Q: What is the target, and where does the binder sit?

A: It is CsgE, a curli production assembly/transport component from Salmonella typhi. The site spans an exposed strand, a neighbouring helix and nearby loops. All structures and binding outcomes here are computed, not measured.

Q: The target sequence is: NEVEVEVPGLLTDHTVSSIGHEFYRAFSDKWESEYTGNLTINERPSARWGSWITITVNQDVIFQTFLFPMKRDFEKTVVFALAQTEEALNRRQIDQTLLSTSDLARDEF

The starting 93-residue minibinder, our first baseline, is: MSEEEGKKALKEYKDKVFKLLKKFLEKYFKENGIDYSPDNVRVEIIDYDYDDDGDPYVAFSIRFKGVTWYQIVEDMTEEELEDFVEYMVELLQ

Structure prediction before any mutation:
Amino acid sequence: NEVEVEVPGLLTDHTVSSIGHEFYRAFSDKWESEYTGNLTINERPSARWGSWITITVNQDVIFQTFLFPMKRDFEKTVVFALAQTEEALNRRQIDQTLLSTSDLARDEF
Amino acid sequence: MSEEEGKKALKEYKDKVFKLLKKFLEKYFKENGIDYSPDNVRVEIIDYDYDDDGDPYVAFSIRFKGVTWYQIVEDMTEEELEDFVEYMVELLQ
């Protein structure tokens, strides 16, 4: 059961570990986009590769990384994630417009 | 280590990691039936440097099907990097 409707412009924290929460805080402190849909930061801890972090727009993954379990400087990862998320949102807006205008003209067999 | 020796070693490390990364990506994309070409998969070195503890790292990105994977790797053997890339390719699908 996902509750993704009715909260435009929401950045949601679905992280579970301390490093995941730190990633979320650093991301959210710098996130200034006017995007009106759901943006979620997710985490799945793994035994071998640390925490798998994904950023999803509604339910589509647009960015992913692993935060390895050693001490690390994740600020660079956050900065890159911010830039890539903004770029992905812009691309999705353009693609959605193009797909909307072409869907009615295509029938498939 | 002198500044010049450190910069040379860092560049050699980055070149080695990038060469292995491309080798393993090509291998595992092929094994999964995915076309490994510049039009379908974009791989870039984003950064490489020494961390605060003096250990070298490489940051790279892989773009595939609208998803950007950004990754910092440090202190991986060739076998560990191969295992990691195999896992990444499985997740990119």

Does Q71E+F84R+Y87I undermine what it already does well?

A: Yes, predicted binding weakens. In the binder, Glu71 loses contact with target Phe68, and Arg84 with target Trp49. A charge among these aromatic rings may be unfavorable, but the three effects cannot be separated.

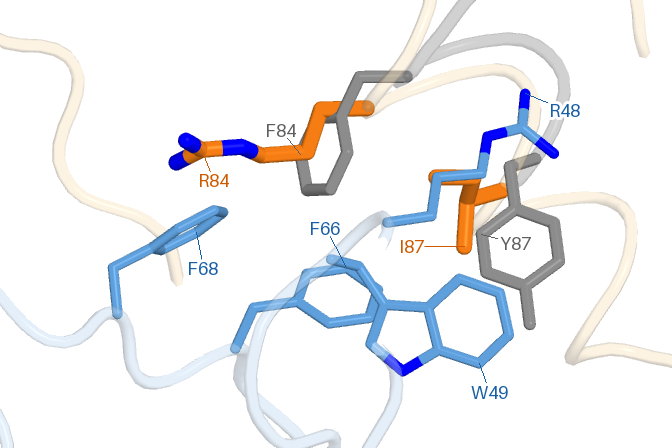
Y87I and F84R, with old side chains gray, new ones orange, and target Arg48, Trp49, Phe66 and Phe68 blue. Only one of the repeated predictions is pictured each time, with dashes for its possible hydrogen bonds; the discussion ignores those that don't recur across predictions.

Q: How does F84Y compare with the baseline?

A: It is predicted to underperform. Phe84, on the binder's second helix, rests against target Trp49, Phe66 and Phe68; tyrosine keeps only the first two. Its hydroxyl may suit this nonpolar patch poorly.

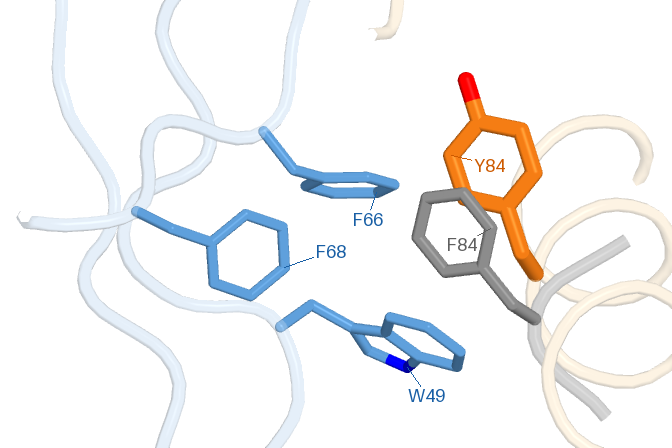
F84Y beside target Trp49, Phe66 and Phe68.

Q: Any binding penalty from G66D?

A: Probably, according to the prediction. This binder loop position only grazes the target with either residue, so its contacts explain little. The loop may need glycine's flexibility.

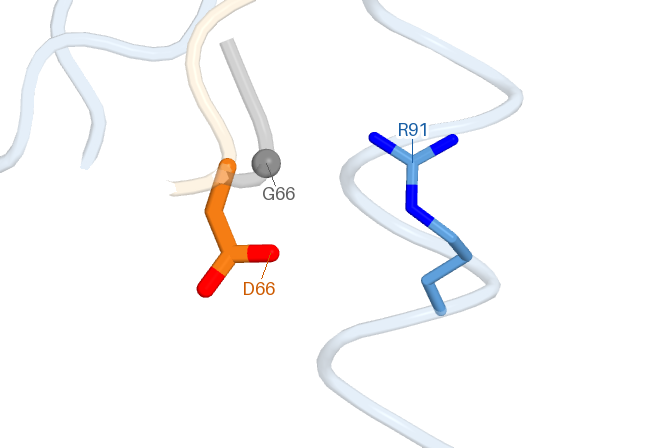
G66D with target Arg91.

Q: Should I expect F84V to boost binding?

A: No, expect a decline. Valine reaches the same three rings, but the binder shifts and its Thr68 loses backbone hydrogen bonds to target Ile62 and Gln64. Valine may be too short to fill this space while the strands stay paired.

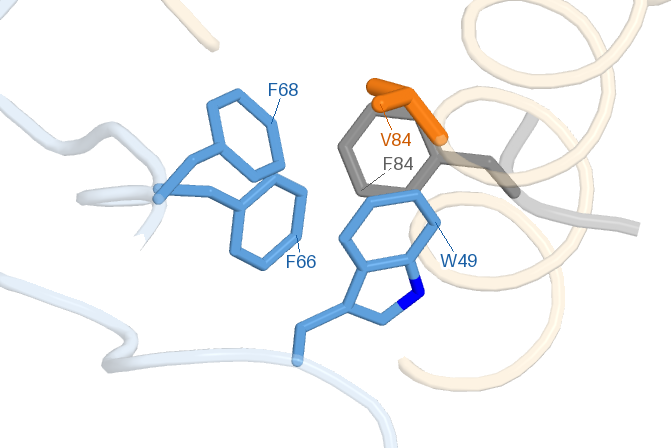
F84V beside target Trp49, Phe66 and Phe68.

Q: Does I46V+W69F+V73I leave binding unchanged?

A: Yes, predicted binding is about the same. The binder's Phe69 adds contact with target Thr65, and Ile73 with target Phe68, while Val46 draws back from target Phe80. Gains and losses may cancel, and the starting design remains the baseline.

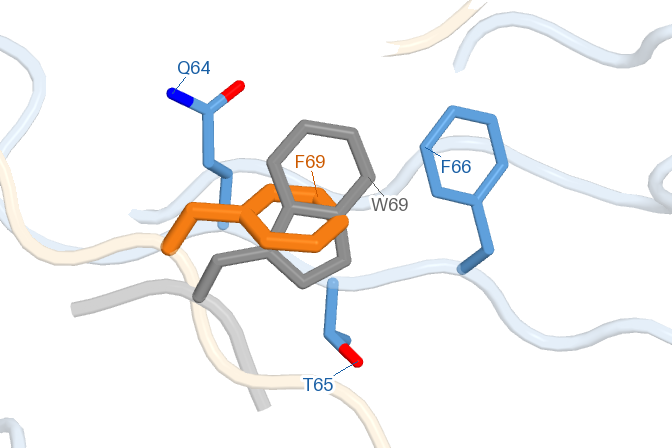
W69F with target Gln64, Thr65 and Phe66.

Q: Does T68V undermine the baseline?

A: No, it is predicted to build on it, and is carried forward. On the binder's third strand, valine keeps the backbone bonds to target Ile62 and Gln64. It gives up threonine's hydrogen bond to target Gln84 but still lies against that residue, suggesting that a similarly sized nonpolar group fits better.

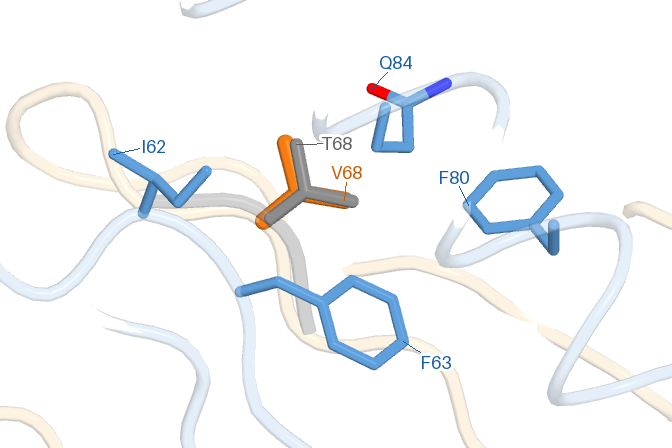
T68V among target Ile62, Phe63, Phe80 and Gln84.

Q: How does I46V+S61T+E74R measure up?

A: It is predicted to outperform the baseline, and replaces it. In a binder loop, Glu74 pairs with target Lys71 but sits near the like-charged target Asp73; Arg74 forms a salt bridge with that aspartate instead. Binder Thr61 meets target Phe80 more fully than serine does, and Val46 keeps touching that ring. No single substitution can take the credit.

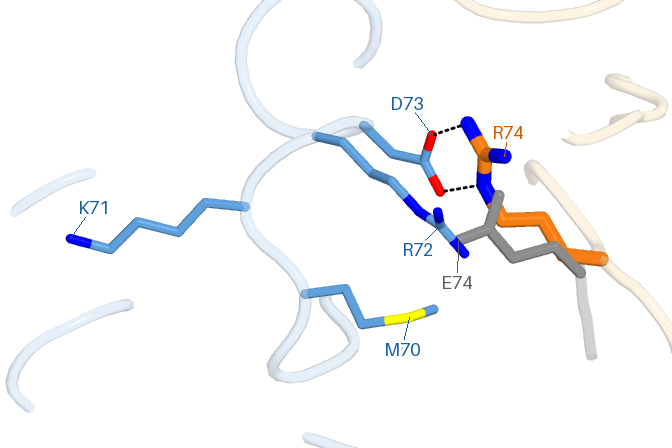
E74R near target Met70, Lys71, Arg72 and Asp73.

Q: Any penalty from V67F+Q71R+L91M?

A: Yes, a large predicted one. Binder Arg71 loses glutamine's hydrogen bonds to target Thr65 and the Phe66 backbone, Phe67 loses target Val61, and a backbone bond to target Ile62 disappears. Binder Met91 keeps leucine's partners, so bulkier residues disturbing the strand pairing are a plausible cause.

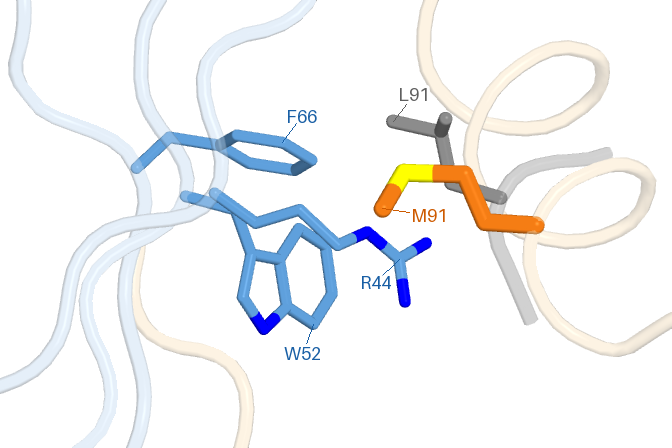
L91M with target Arg44, Trp52 and Phe66, the old binder overlaid on the new pose.

Q: Should I expect a boost from W69S+Y87W+L91W?

A: No, expect weaker binding. Binder Ser69 hydrogen-bonds to target Gln64, and Trp91 additionally reaches target Arg44 and Ser46, yet the backbone bond to target Ile62 is lost. Two bulky rings on the helix may strain the neighbouring strand pairing.

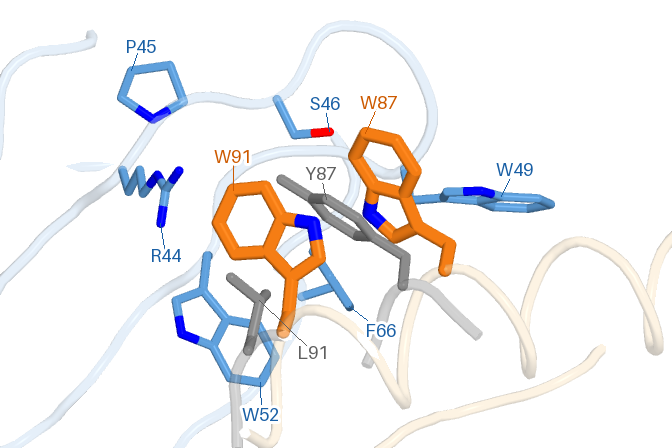
L91W and Y87W near target Arg44, Trp49, Trp52 and Phe66.

Q: Does T61S+Y70F+Y87E leave binding unchanged?

A: Yes, roughly, in the prediction, so the baseline stays. Binder Phe70 retains all of tyrosine's contacts, including target Phe63, Thr77 and Phe80, suggesting the hydroxyl is dispensable. Binder Ser61 lets go of target Phe80, while Glu87 gains a hydrogen bond to target Trp49.

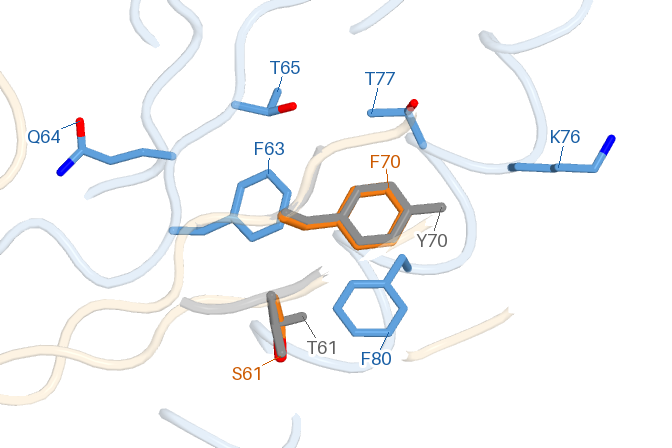
Y70F and T61S with target Phe63, Thr77 and Phe80.

Q: Does R63S undermine the interface?

A: No, it is predicted to keep pace, though it is not adopted. Binder Arg63 hydrogen-bonds to target Gln84, whereas serine makes no lasting contact. That bond seems to contribute little.

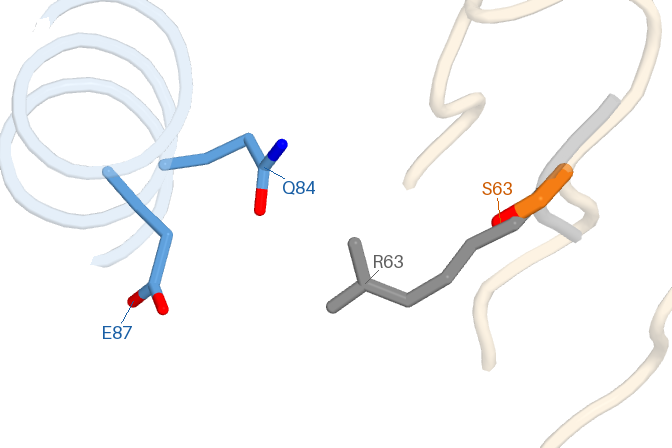
R63S near target Gln84 and Glu87.

Q: How does I34L+W69F+R74E fare against the baseline?

A: It is predicted to do worse. Binder Glu74 replaces the salt bridge to target Asp73 with neighbouring negative charges. Binder Leu34 lies off the interface and Phe69 still meets target Gln64, so repulsion is a reasonable, though unisolated, explanation.

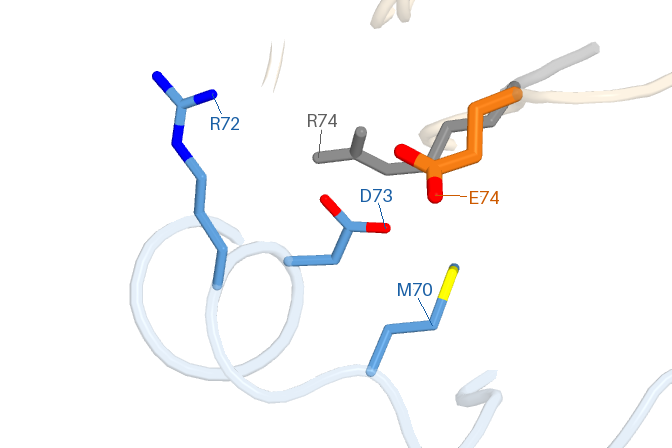
R74E near target Met70, Arg72 and Asp73.

Q: Any binding penalty from V67T?

A: None; it is a predicted bonus and joins the baseline. Valine simply rests against target Val61 and Gln64. Threonine hydrogen-bonds to the backbone of the first and to the second, and touches target Ile62. Its hydroxyl appears to satisfy polar groups along the strand edge without adding bulk.

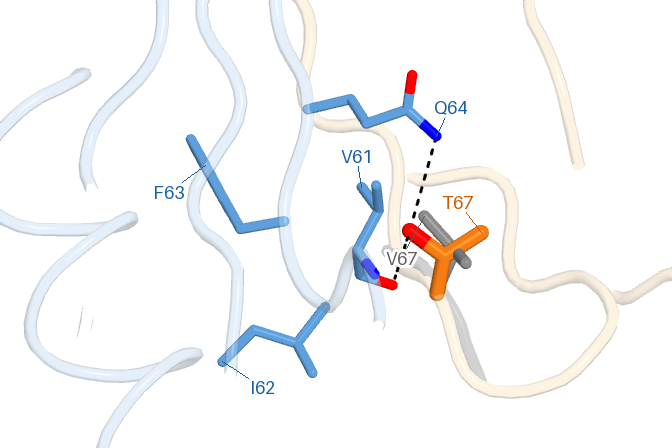
V67T alongside target Val61, Ile62, Phe63 and Gln64.

Q: Should I expect T67S+W69F+Y87M to boost binding?

A: No, expect little change, so the baseline holds. Binder Ser67 keeps the bond to target Gln64, and Phe69 and Met87 both still cover target Phe66. Their lost contacts with target Val61, Trp52 and Arg44 seem tolerable together.

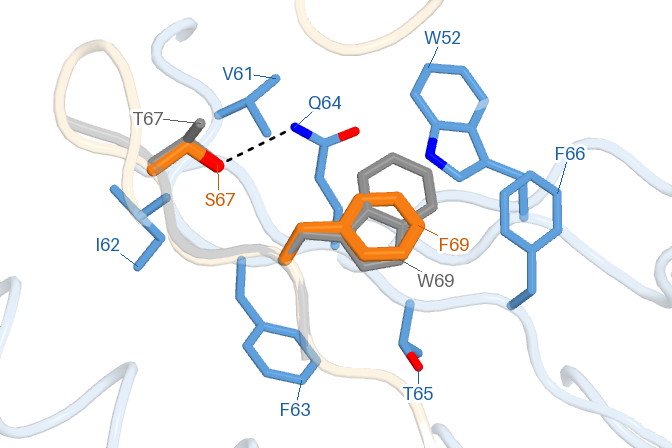
W69F and T67S with target Trp52, Val61, Gln64 and Phe66.

Q: Does K30E+Y50Q+F84L leave binding unchanged?

A: No, predicted binding rises slightly, and all three are kept. Binder Leu84 touches target Trp49 and Phe66 as phenylalanine does, and binder Asp83 gains contact with that tryptophan. Binder positions 30 and 50 have no persistent target partners, so the source of the gain is unclear.

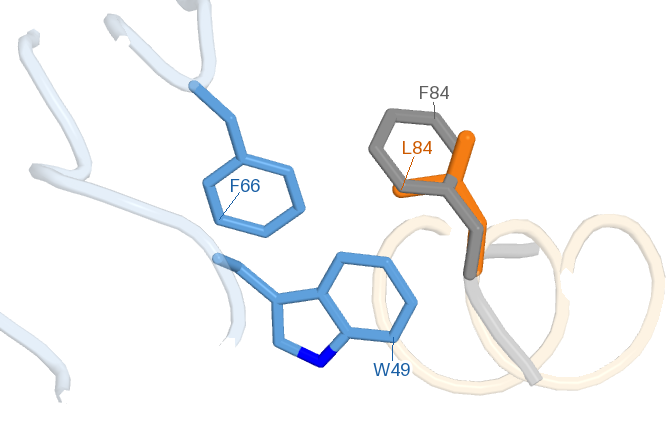
F84L beside target Trp49 and Phe66.

Q: Does V68W+Y70I+D83F undermine the baseline?

A: Yes, modelled binding falls. Binder Phe83 forfeits aspartate's salt bridge to target Arg48, Ile70 loses target Thr77, and Trp68 trades target Phe63 for Arg91. The backbone bonds at binder positions 68 and 70 survive, which points to poorer side-chain fit or lost charge pairing.

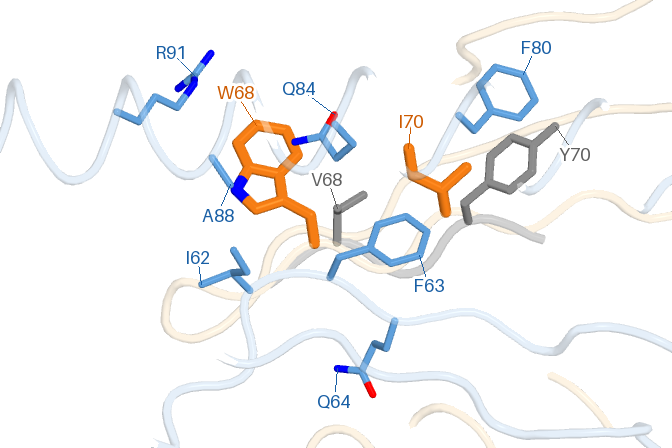
Y70I and V68W among target Phe63, Phe80, Gln84 and Arg91.

Q: How does R74Y compare?

A: It is predicted to match the baseline, which stays. Tyrosine gives up the salt bridge to target Asp73 and leans on target Lys71, while binder Asp51, Asp53 and Asp55 pair with that lysine. These new attractions may compensate.

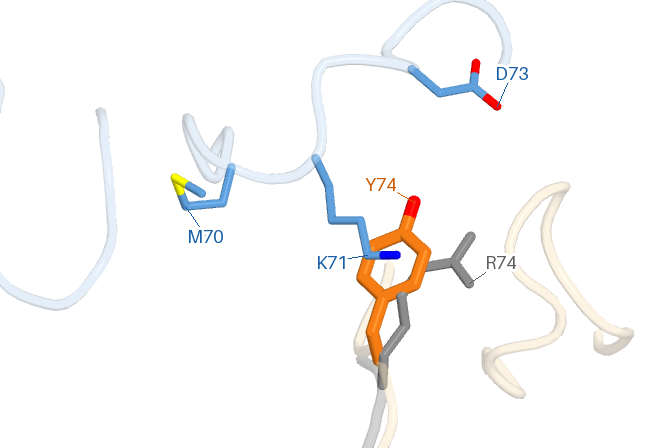
R74Y near target Met70, Lys71 and Asp73.

Q: Which design is best overall?

A: The one carrying K30E+I46V+Y50Q+S61T+V67T+T68V+E74R+F84L. Its predicted binding is far better than the starting design's, and its interface is modelled with confidence.

Its sequence is: MSEEEGKKALKEYKDKVFKLLKKFLEKYFEENGIDYSPDNVRVEIVDYDQDDDGDPYVAFTIRFKGTVWYQIVRDMTEEELEDLVEYMVELLQ

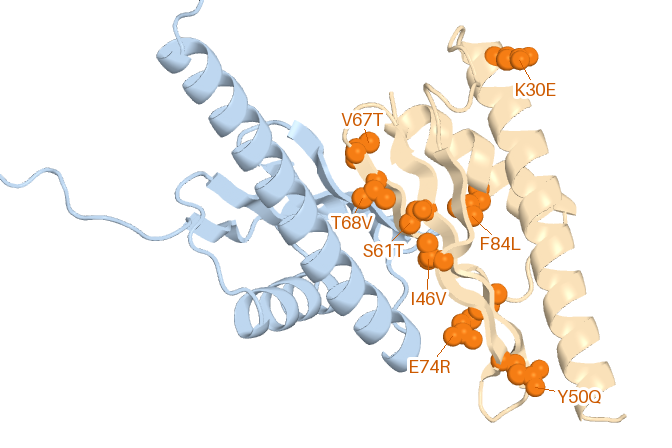
The final complex, with the target pale blue, the binder pale orange and side chains that differ from the start as orange spheres.

Q: What does this target want from a binder?

A: The predictions favor a binder strand paired with the target backbone from Ile62 to Phe66. Along that binder strand, they favor a small hydroxyl side chain at 67, a compact nonpolar one at 68, aromatics at 69 and 70, and hydrogen-bonding glutamine at 71.

On one flank, binder Leu84, Tyr87 and Leu91 cover the target's Trp49, Trp52 and Phe66 patch, while binder Asp83 pairs with target Arg48. Leucine or phenylalanine suits binder position 84, and 87 appears more tolerant. On the other flank, binder Thr61 and Tyr70 meet target Phe80, and arginine or tyrosine serves at binder position 74.

The predictions argue against valine or tyrosine at binder position 84, and probably aspartate at 66. Less directly, the combined variants caution against negative charge near target Asp73 and bulky substitutions that loosen the strand pairing.